Client: The target is a WYL domain-containing protein from Methanosarcinales archaeon ANME-2c ERB4, possibly just one domain of it: MNARICDVIRDRKIIRFSYSGGFRKVEPFCHGISTVGNDMLRGWQIDGYSESGKPQGWKLFRVDMIPRLTITDEAFEGRRPGYTPKDSAMTTVYCHV

The starting binder is a nanobody, numbered sequentially along its chain: QVKLEESGGGSVQTGGSLRLTCAASGRTTSFGFMGWFRQAPGKEREFVSGITSNGRTAGYADSVKGRFTISRDNAKNTVDLQMNSLKPEDTAIYYCAADPNELGSTRADDYDYWGQGTQVTVSS

This is the structural model for those sequences.
């Protein structure tokens, strides 16, 4: 469990971080653990790199692959299409919007 | 860079069997969690089964339980789907997908790496 990630989810703060070859600007929605024991972040990416070529939309990030995150002063509403706090990729949800 | 190729598809009568193979190649890093999805005509891709890098099965769709078996050979970088007791409703394009981060998702949208698909047709 990553307390900084739960803080930004609770406070609805937009974050920036480097991940898998590029910078990301993300609305963090849900933090939990996968079936294989990896801590995950579900977020709505609003800008940045995308390997799939879809830079906006739902993304799932492995938390130990986020070396540093920057918490911006920007807030987000916490509403995006298709969001559910019961994320099927996670066996346990630590915190959520 | 990462390449997934499905094989083993074809036509079979109801009650028959097929074995699909997904071969992974590319960079030397682990391909992580690997899964099978299928897409019937006019439907969205649905999760069929998946397997972790250490060989632990992550589950089966209810519609295939008891009939399909997923297995993995890390030395060959392959994942197989043995499909027994096939039914006409199993007719679909079967896709292999890989998740190097081992997220284990059953949602197609969470996968960045896909094969081109192999057709399975089950006649009555």
């Amino acid at each position: 469990m990553n307390a900084r990630i739960c803080d930004v989810i609770r406070d609805r703060k937009i974050i920036r971080f480097s991940y898998s070859g590029g910078f990301r600007k993300v609305e963090p929605f849900c933090h939990g653990i996968s079936t294989v024991g990896n801590d995950m972040l579900r977020g709505w990416q609003i800008d940045g790199y995308s390997e799939s070529g879809k830079p906006q939309g739902w993304k799932l990030f492995r938390v130990d692959m986020i070396p540093r995150l920057t918490i911006t002063d920007e807030a987000f509403e916490g509403r995006r299409p298709g969001y559910t706090p019961k994320d099927s990729a996670m066996t346990t949800v630590y915190c959520h919007v | 860079q990462v390449k997934l190729e499905e094989s083993g598809g074809g036509s079979v009568q109801t009650g028959g069997s097929l074995r699909l193979t997904c071969a992974a190649s590319g960079r030397t890093t682990s391909f992580g969690f690997m899964g099978w999805f299928r897409q019937a005509p006019g439907k969205e891709r649905e999760f069929v089964s998946g397997i972790t890098s250490n060989g632990r099965t992550a589950g089966y769709a209810d519609s295939v339980k008891g009939r399909f078996t997923i297995s993995r050979d890390n030395a060959k970088n392959t994942v197989d789907l043995q499909m027994n007791s096939l039914k006409p409703e199993d007719t679909a394009i079967y896709y292999c997908a890989a998740d190097p981060n081992e997220l284990g998702s059953t949602r197609a949208d969470d996968y960045d790496y896909w094969g081109q698909g192999t057709q399975v047709t089950v006649s009555s």

What is the site like?

Consultant: The target's strands contribute Y19, S34, N38, M40, R42, L60, F61 and R62. Its loops add S20, T35, V36, E51, S52, S88 and A89, and a helix supplies M65. All structures and outcomes here are computed, and none is confirmed by experiment. We compare each mutant with the parent, meaning the best design so far. The starting nanobody has no reliably predicted placement on the target.

Client: Would E102L+L103I+S105T+D110L, all in CDR3, help or hurt the predicted interaction?

Consultant: Hurt. The loop trades two acids for leucines and becomes greasier, but neither version docks convincingly, so contacts cannot explain the drop.

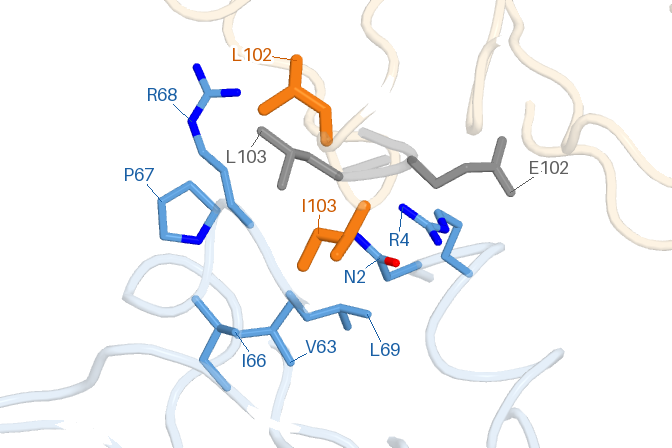
L103I and E102L near target R4, V63 and I66, with the old binder laid onto the new pose; old side chains are gray, new ones orange and target residues blue. Here and below, any dashes link polar atoms that lie close in one sampled model; a bond that most other predictions lack is treated as absent in the text.

Client: Does S53W+T57P+L103E+R107Y raise, lower or preserve predicted binding?

Consultant: Lowers it. CDR2 gains a bulky ring and a rigid proline, while CDR3 becomes more negative. The placement stays uncertain, and no one change can be blamed.

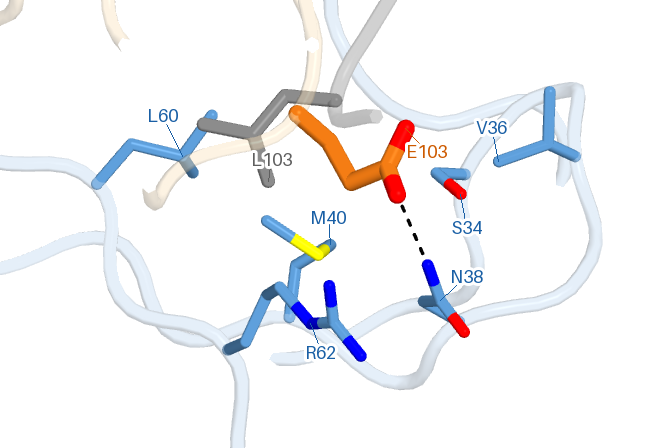
L103E with target M40, L60 and R62.

Client: Where does G104K fall: stronger binder, weaker binder or no change?

Consultant: Weaker binder, as modelled. Lysine adds bulk and charge to CDR3 and removes glycine's backbone freedom. Any of these could matter, but there is no dependable structure to consult.

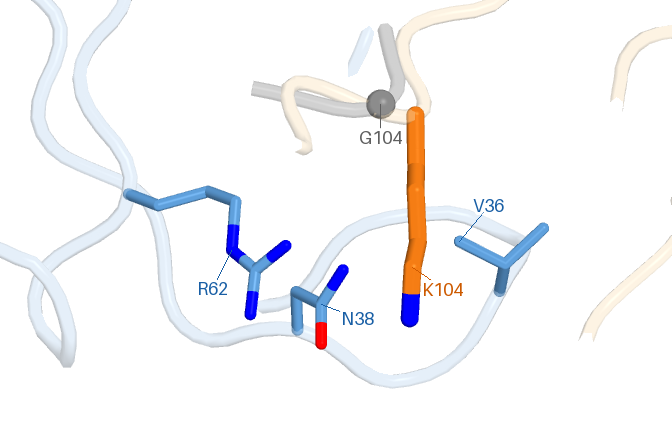
G104K near target V36, N38 and R62, with the old binder laid onto the new pose.

Client: Can N101Q+S105Y+R107T+D112S out-bind the parent?

Consultant: No, it is predicted to fall short. Lengthening an amide, adding a ring and removing two charges still leaves CDR3 without a clear position on the target.

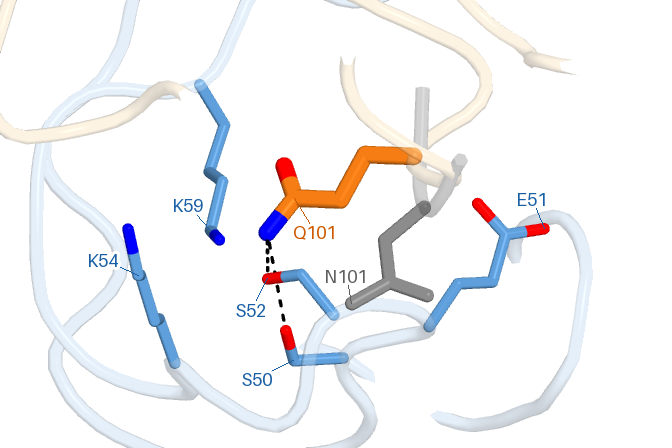
N101Q near target E51, S52 and K54, with the old binder laid onto the new pose.

Client: Would S105R+Y113T help or hurt?

Consultant: Hurt, the prediction says. CDR3 gains a positive charge and loses an aromatic ring. The docking remains too uncertain to say which matters.

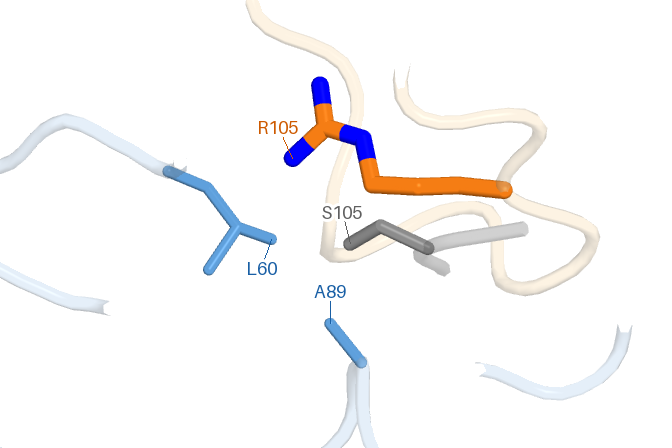
S105R with target L60 and A89.

Client: What does D110S do to binding?

Consultant: It lowers predicted binding. This isolates the replacement of a CDR3 acid with a small neutral residue. The carboxylate may be useful, though neither structure reliably shows a partner for it.

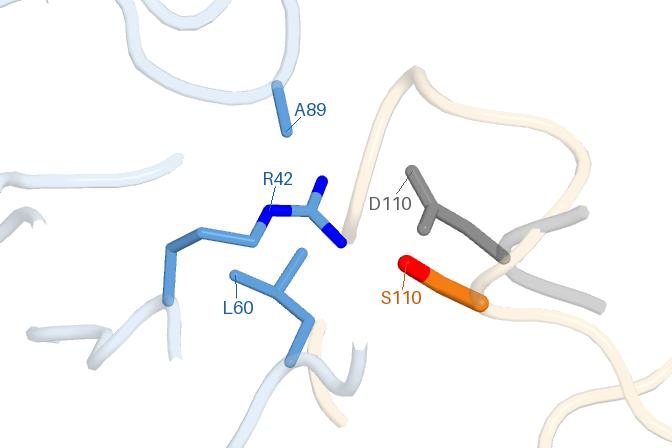
D110S with target R42, L60 and A89.

Client: Is R107E a stronger binder, a weaker one or unchanged?

Consultant: Weaker, by prediction. An acid in CDR3 might seem suited to a site containing arginines, but this reversal yields no trustworthy complex. The starting sequence remains the parent.

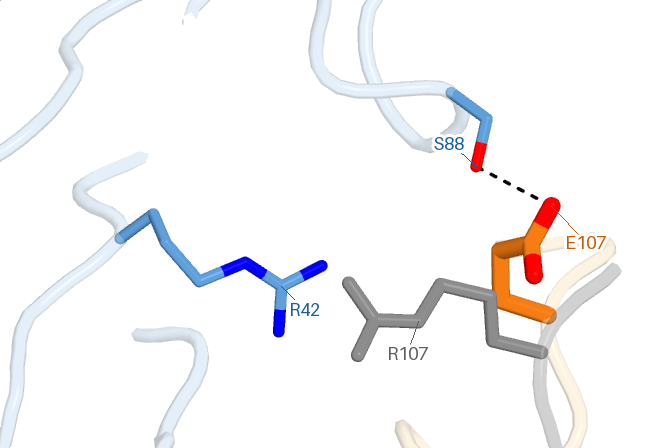
R107E with target R42 and S88.

Client: Can E102S+T106P beat the parent?

Consultant: Yes, by a wide predicted margin, and it becomes the new parent. The nanobody now docks in a defined way. In CDR3, the backbone of S102 hydrogen-bonds to target N38, and P106 rests against target S88 and A89.

Proline may stiffen the loop into a fitting shape, and serine may fit where glutamate is too long. They arrive together, so neither gets sole credit.

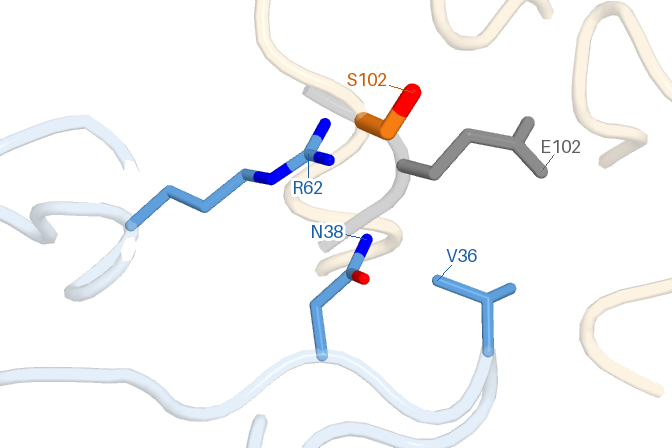
E102S with target V36, N38 and R62.

Client: Would N101K+S105P help or hurt?

Consultant: Hurt badly, in the prediction. In the parent, binder N101 makes a backbone hydrogen bond to target R62 and lies against M65, while binder S105 grazes target L60 and A89. The mutant loses its defined placement. Lysine near R62 could be repelled, or a second proline beside P106 could distort the loop.

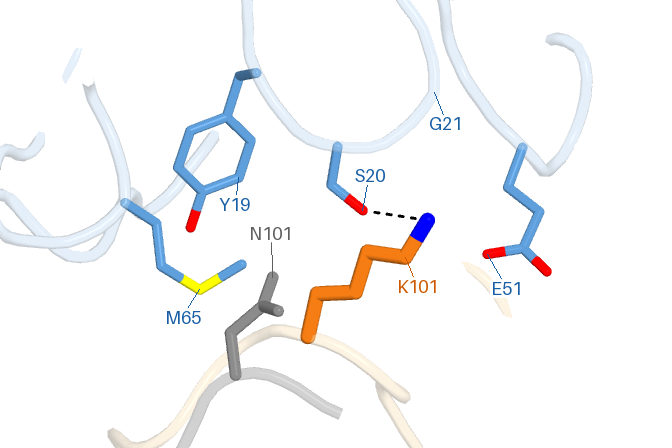
N101K with target Y19, E51 and M65.

Client: Does A58I+N101K+G104W+D110W raise, lower or preserve binding?

Consultant: It sharply lowers predicted binding. In the parent, A58 of CDR2 brushes target T35 and V36, and the G104 backbone hydrogen-bonds to T35. Binder D110 forms a salt bridge with target R42 and leans on L60.

With these and N101 all enlarged, no credible docking survives. Tryptophan cannot replace the salt bridge, and crowding is plausible, but the causes cannot be separated.

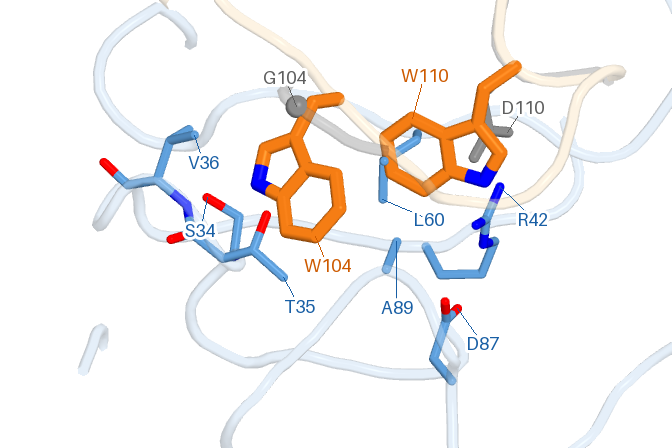
D110W and G104W near target T35, R42 and L60, with the mutant laid onto the earlier design's pose.

Client: Which bin for G104L+S105F: stronger, weaker or no change?

Consultant: Much weaker, as computed, and the placement becomes uncertain. Target L60 and A89 might look inviting for hydrophobic side chains, yet the parent uses this stretch for G104's backbone bond to target T35 and only a light touch from S105. The turn probably has little room for bulk.

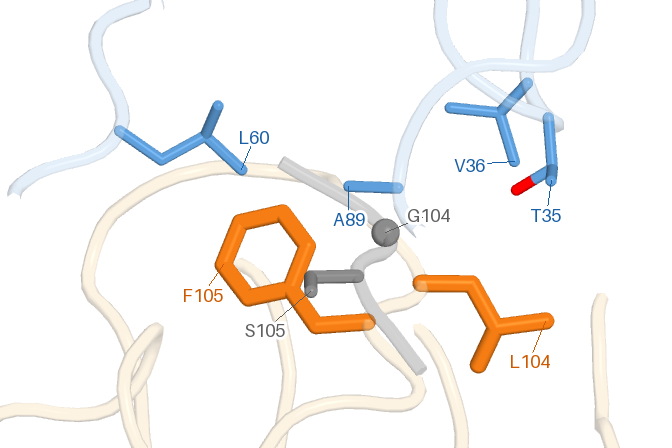
G104L and S105F with target T35, V36, L60 and A89.

Client: Can P100V+S102D+L103A+R107D out-bind the parent?

Consultant: Yes, it is predicted to, and all four changes carry forward. V100 just reaches target E51, where proline had no lasting contact. D102 keeps the backbone bond to target N38. A103 gives up leucine's contact with target L60, stays against M40 and adds a backbone bond to S34.

Binder R107 had a salt bridge to target D87 but also pressed against the like-charged R42. D107 drops both and only skims target S88. Relieving repulsion may help, though R107E was unfavorable in the starting sequence, so charge reversal alone is no recipe.

Client: Does the rest of the interface shift?

Consultant: Yes. R27 in CDR1 gains a salt bridge to target E51. Binder N101 leaves target R62 and M65 and bonds to the L60 backbone, while S105 settles against target A89 as P106 lets go of it. No single change can claim the gain.

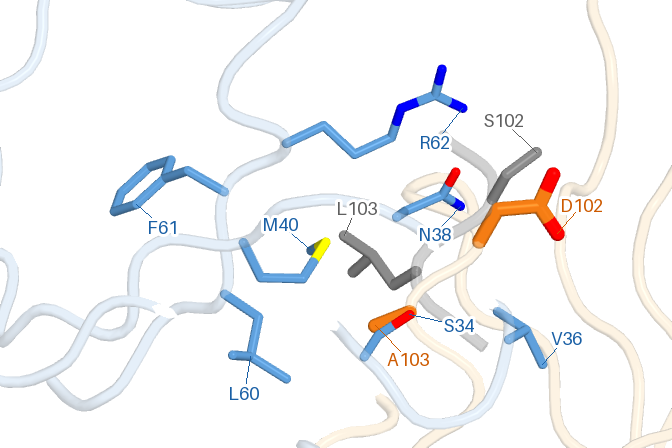
L103A and S102D with target S34, N38, M40 and R62.

Client: Would N101S help or hurt?

Consultant: Help, according to the prediction, so it joins the parent. Serine keeps asparagine's hydrogen bonds to target Y19 and the L60 backbone, though it no longer lies against Y19. Binder V100 and D112 now nestle against target E51, and Y113 bonds to that residue's backbone. Binder F33 and R56 lose their packing and hydrogen bond, respectively, with target V36.

The shorter side chain seems to do the same polar job while letting the loop settle toward E51.

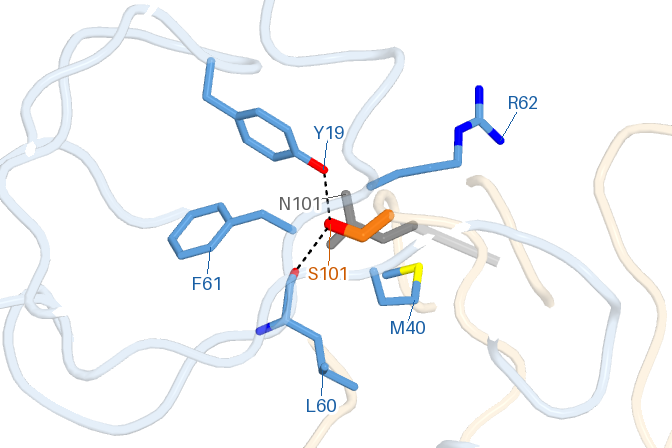
N101S with target Y19, L60 and R62.

Client: Does S53R+R56T+G104N+D110S raise, lower or preserve binding?

Consultant: Lowers it greatly, as modelled, leaving no dependable complex. In the parent's CDR2, S53 has no persistent contact and R56 only grazes target V36. The CDR3 changes are likelier causes, since G104 bonds to target T35 and serine cannot reproduce D110's salt bridge with target R42. Both positions also fared poorly when changed alone in the starting sequence.

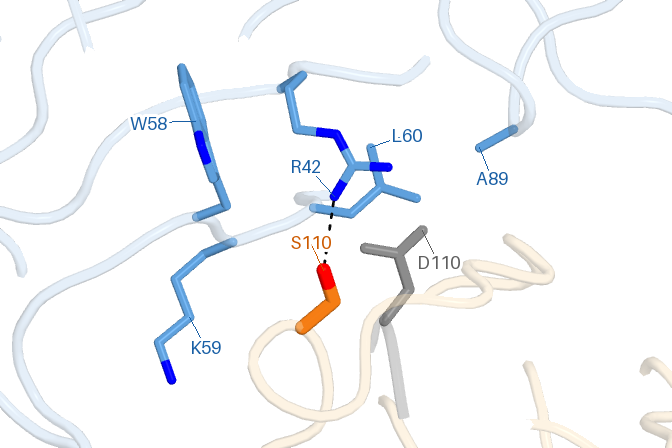
D110S with target R42, L60 and A89.

Client: Is R27K stronger, weaker or no different?

Consultant: Far weaker in the prediction, despite keeping the charge. Binder R27 forms a salt bridge with target E51, whereas lysine holds no steady contact. Y113 also loses its bond to the E51 backbone. Binder R56 regains its bond to the target V36 backbone and A103 meets target L60, but these do not compensate.

Arginine's longer reach and flat guanidinium group, which can engage both carboxylate oxygens, probably make the difference.

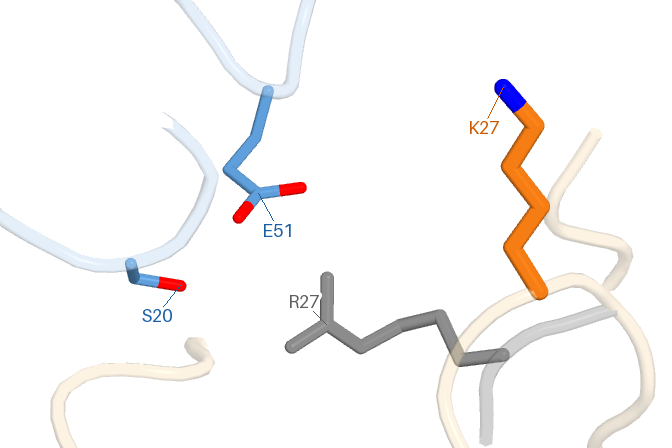
R27K with target S20 and E51.

Client: Can T29S+T57P+S101V+D102N outdo the parent?

Consultant: No, it is predicted to fall far short, with no reliable placement. T29 in CDR1 and T57 in CDR2 have no stable target contacts, although proline could reshape CDR2. Valine lacks the hydroxyl that S101 offers target Y19 and the L60 backbone. In this parent, D102 also lies against target R62 and forms a salt bridge with it, which neutral asparagine cannot do. Those losses are plausible causes, but neither is isolated.

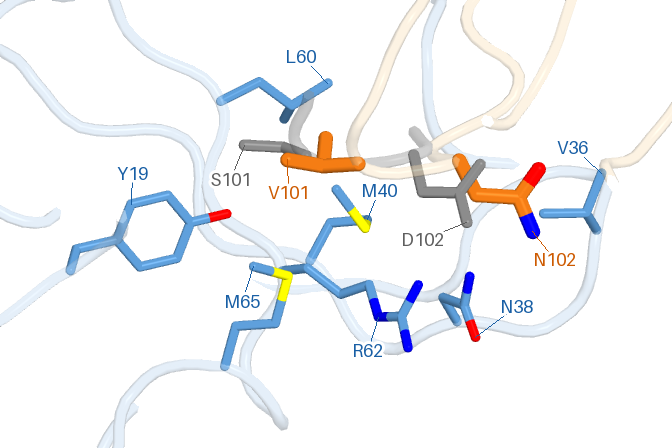
S101V and D102N with target Y19, N38, L60 and R62.

Client: Which design is best overall?

Consultant: The one carrying P100V+N101S+E102D+L103A+T106P+R107D relative to the start. It has a confidently modelled interface and far better predicted binding.

Its sequence is: QVKLEESGGGSVQTGGSLRLTCAASGRTTSFGFMGWFRQAPGKEREFVSGITSNGRTAGYADSVKGRFTISRDNAKNTVDLQMNSLKPEDTAIYYCAADVSDAGSPDADDYDYWGQGTQVTVSS

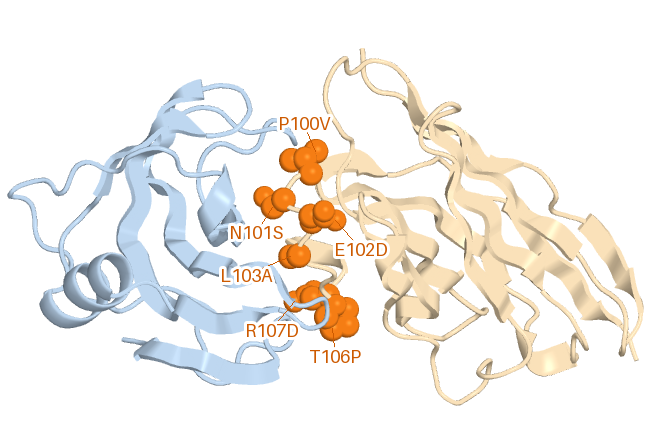
The whole final complex, with the target pale blue, the binder pale orange and side chains that differ from the start as orange spheres.

Client: What does this target want from a binder?

Consultant: The predictions favor a CDR3 with compact residues that leave its backbone free to bond. That means serine at 101 for target Y19 and L60, alanine at 103 for S34 and M40, and glycine at 104 for T35. Proline at 106 meets target S88, and T52 in CDR2 rests on target V36.

They also favor well-placed charges: aspartate at 102 for target R62, with its backbone bonded to N38, aspartate at 110 for R42, and arginine at 27 for E51. Binder V100, D112 and Y113 gather around that same glutamate, with the tyrosine bonding to both its side chain and backbone.

They argue against lysine at 27, bulk at 104 and 105, removing the acid at 110 and, more tentatively, a positive charge at 107 beside target R42. Support is clearest for R27 and S101, each compared through a single change in a docked parent. Most other preferences rest on grouped changes or uncertain structures.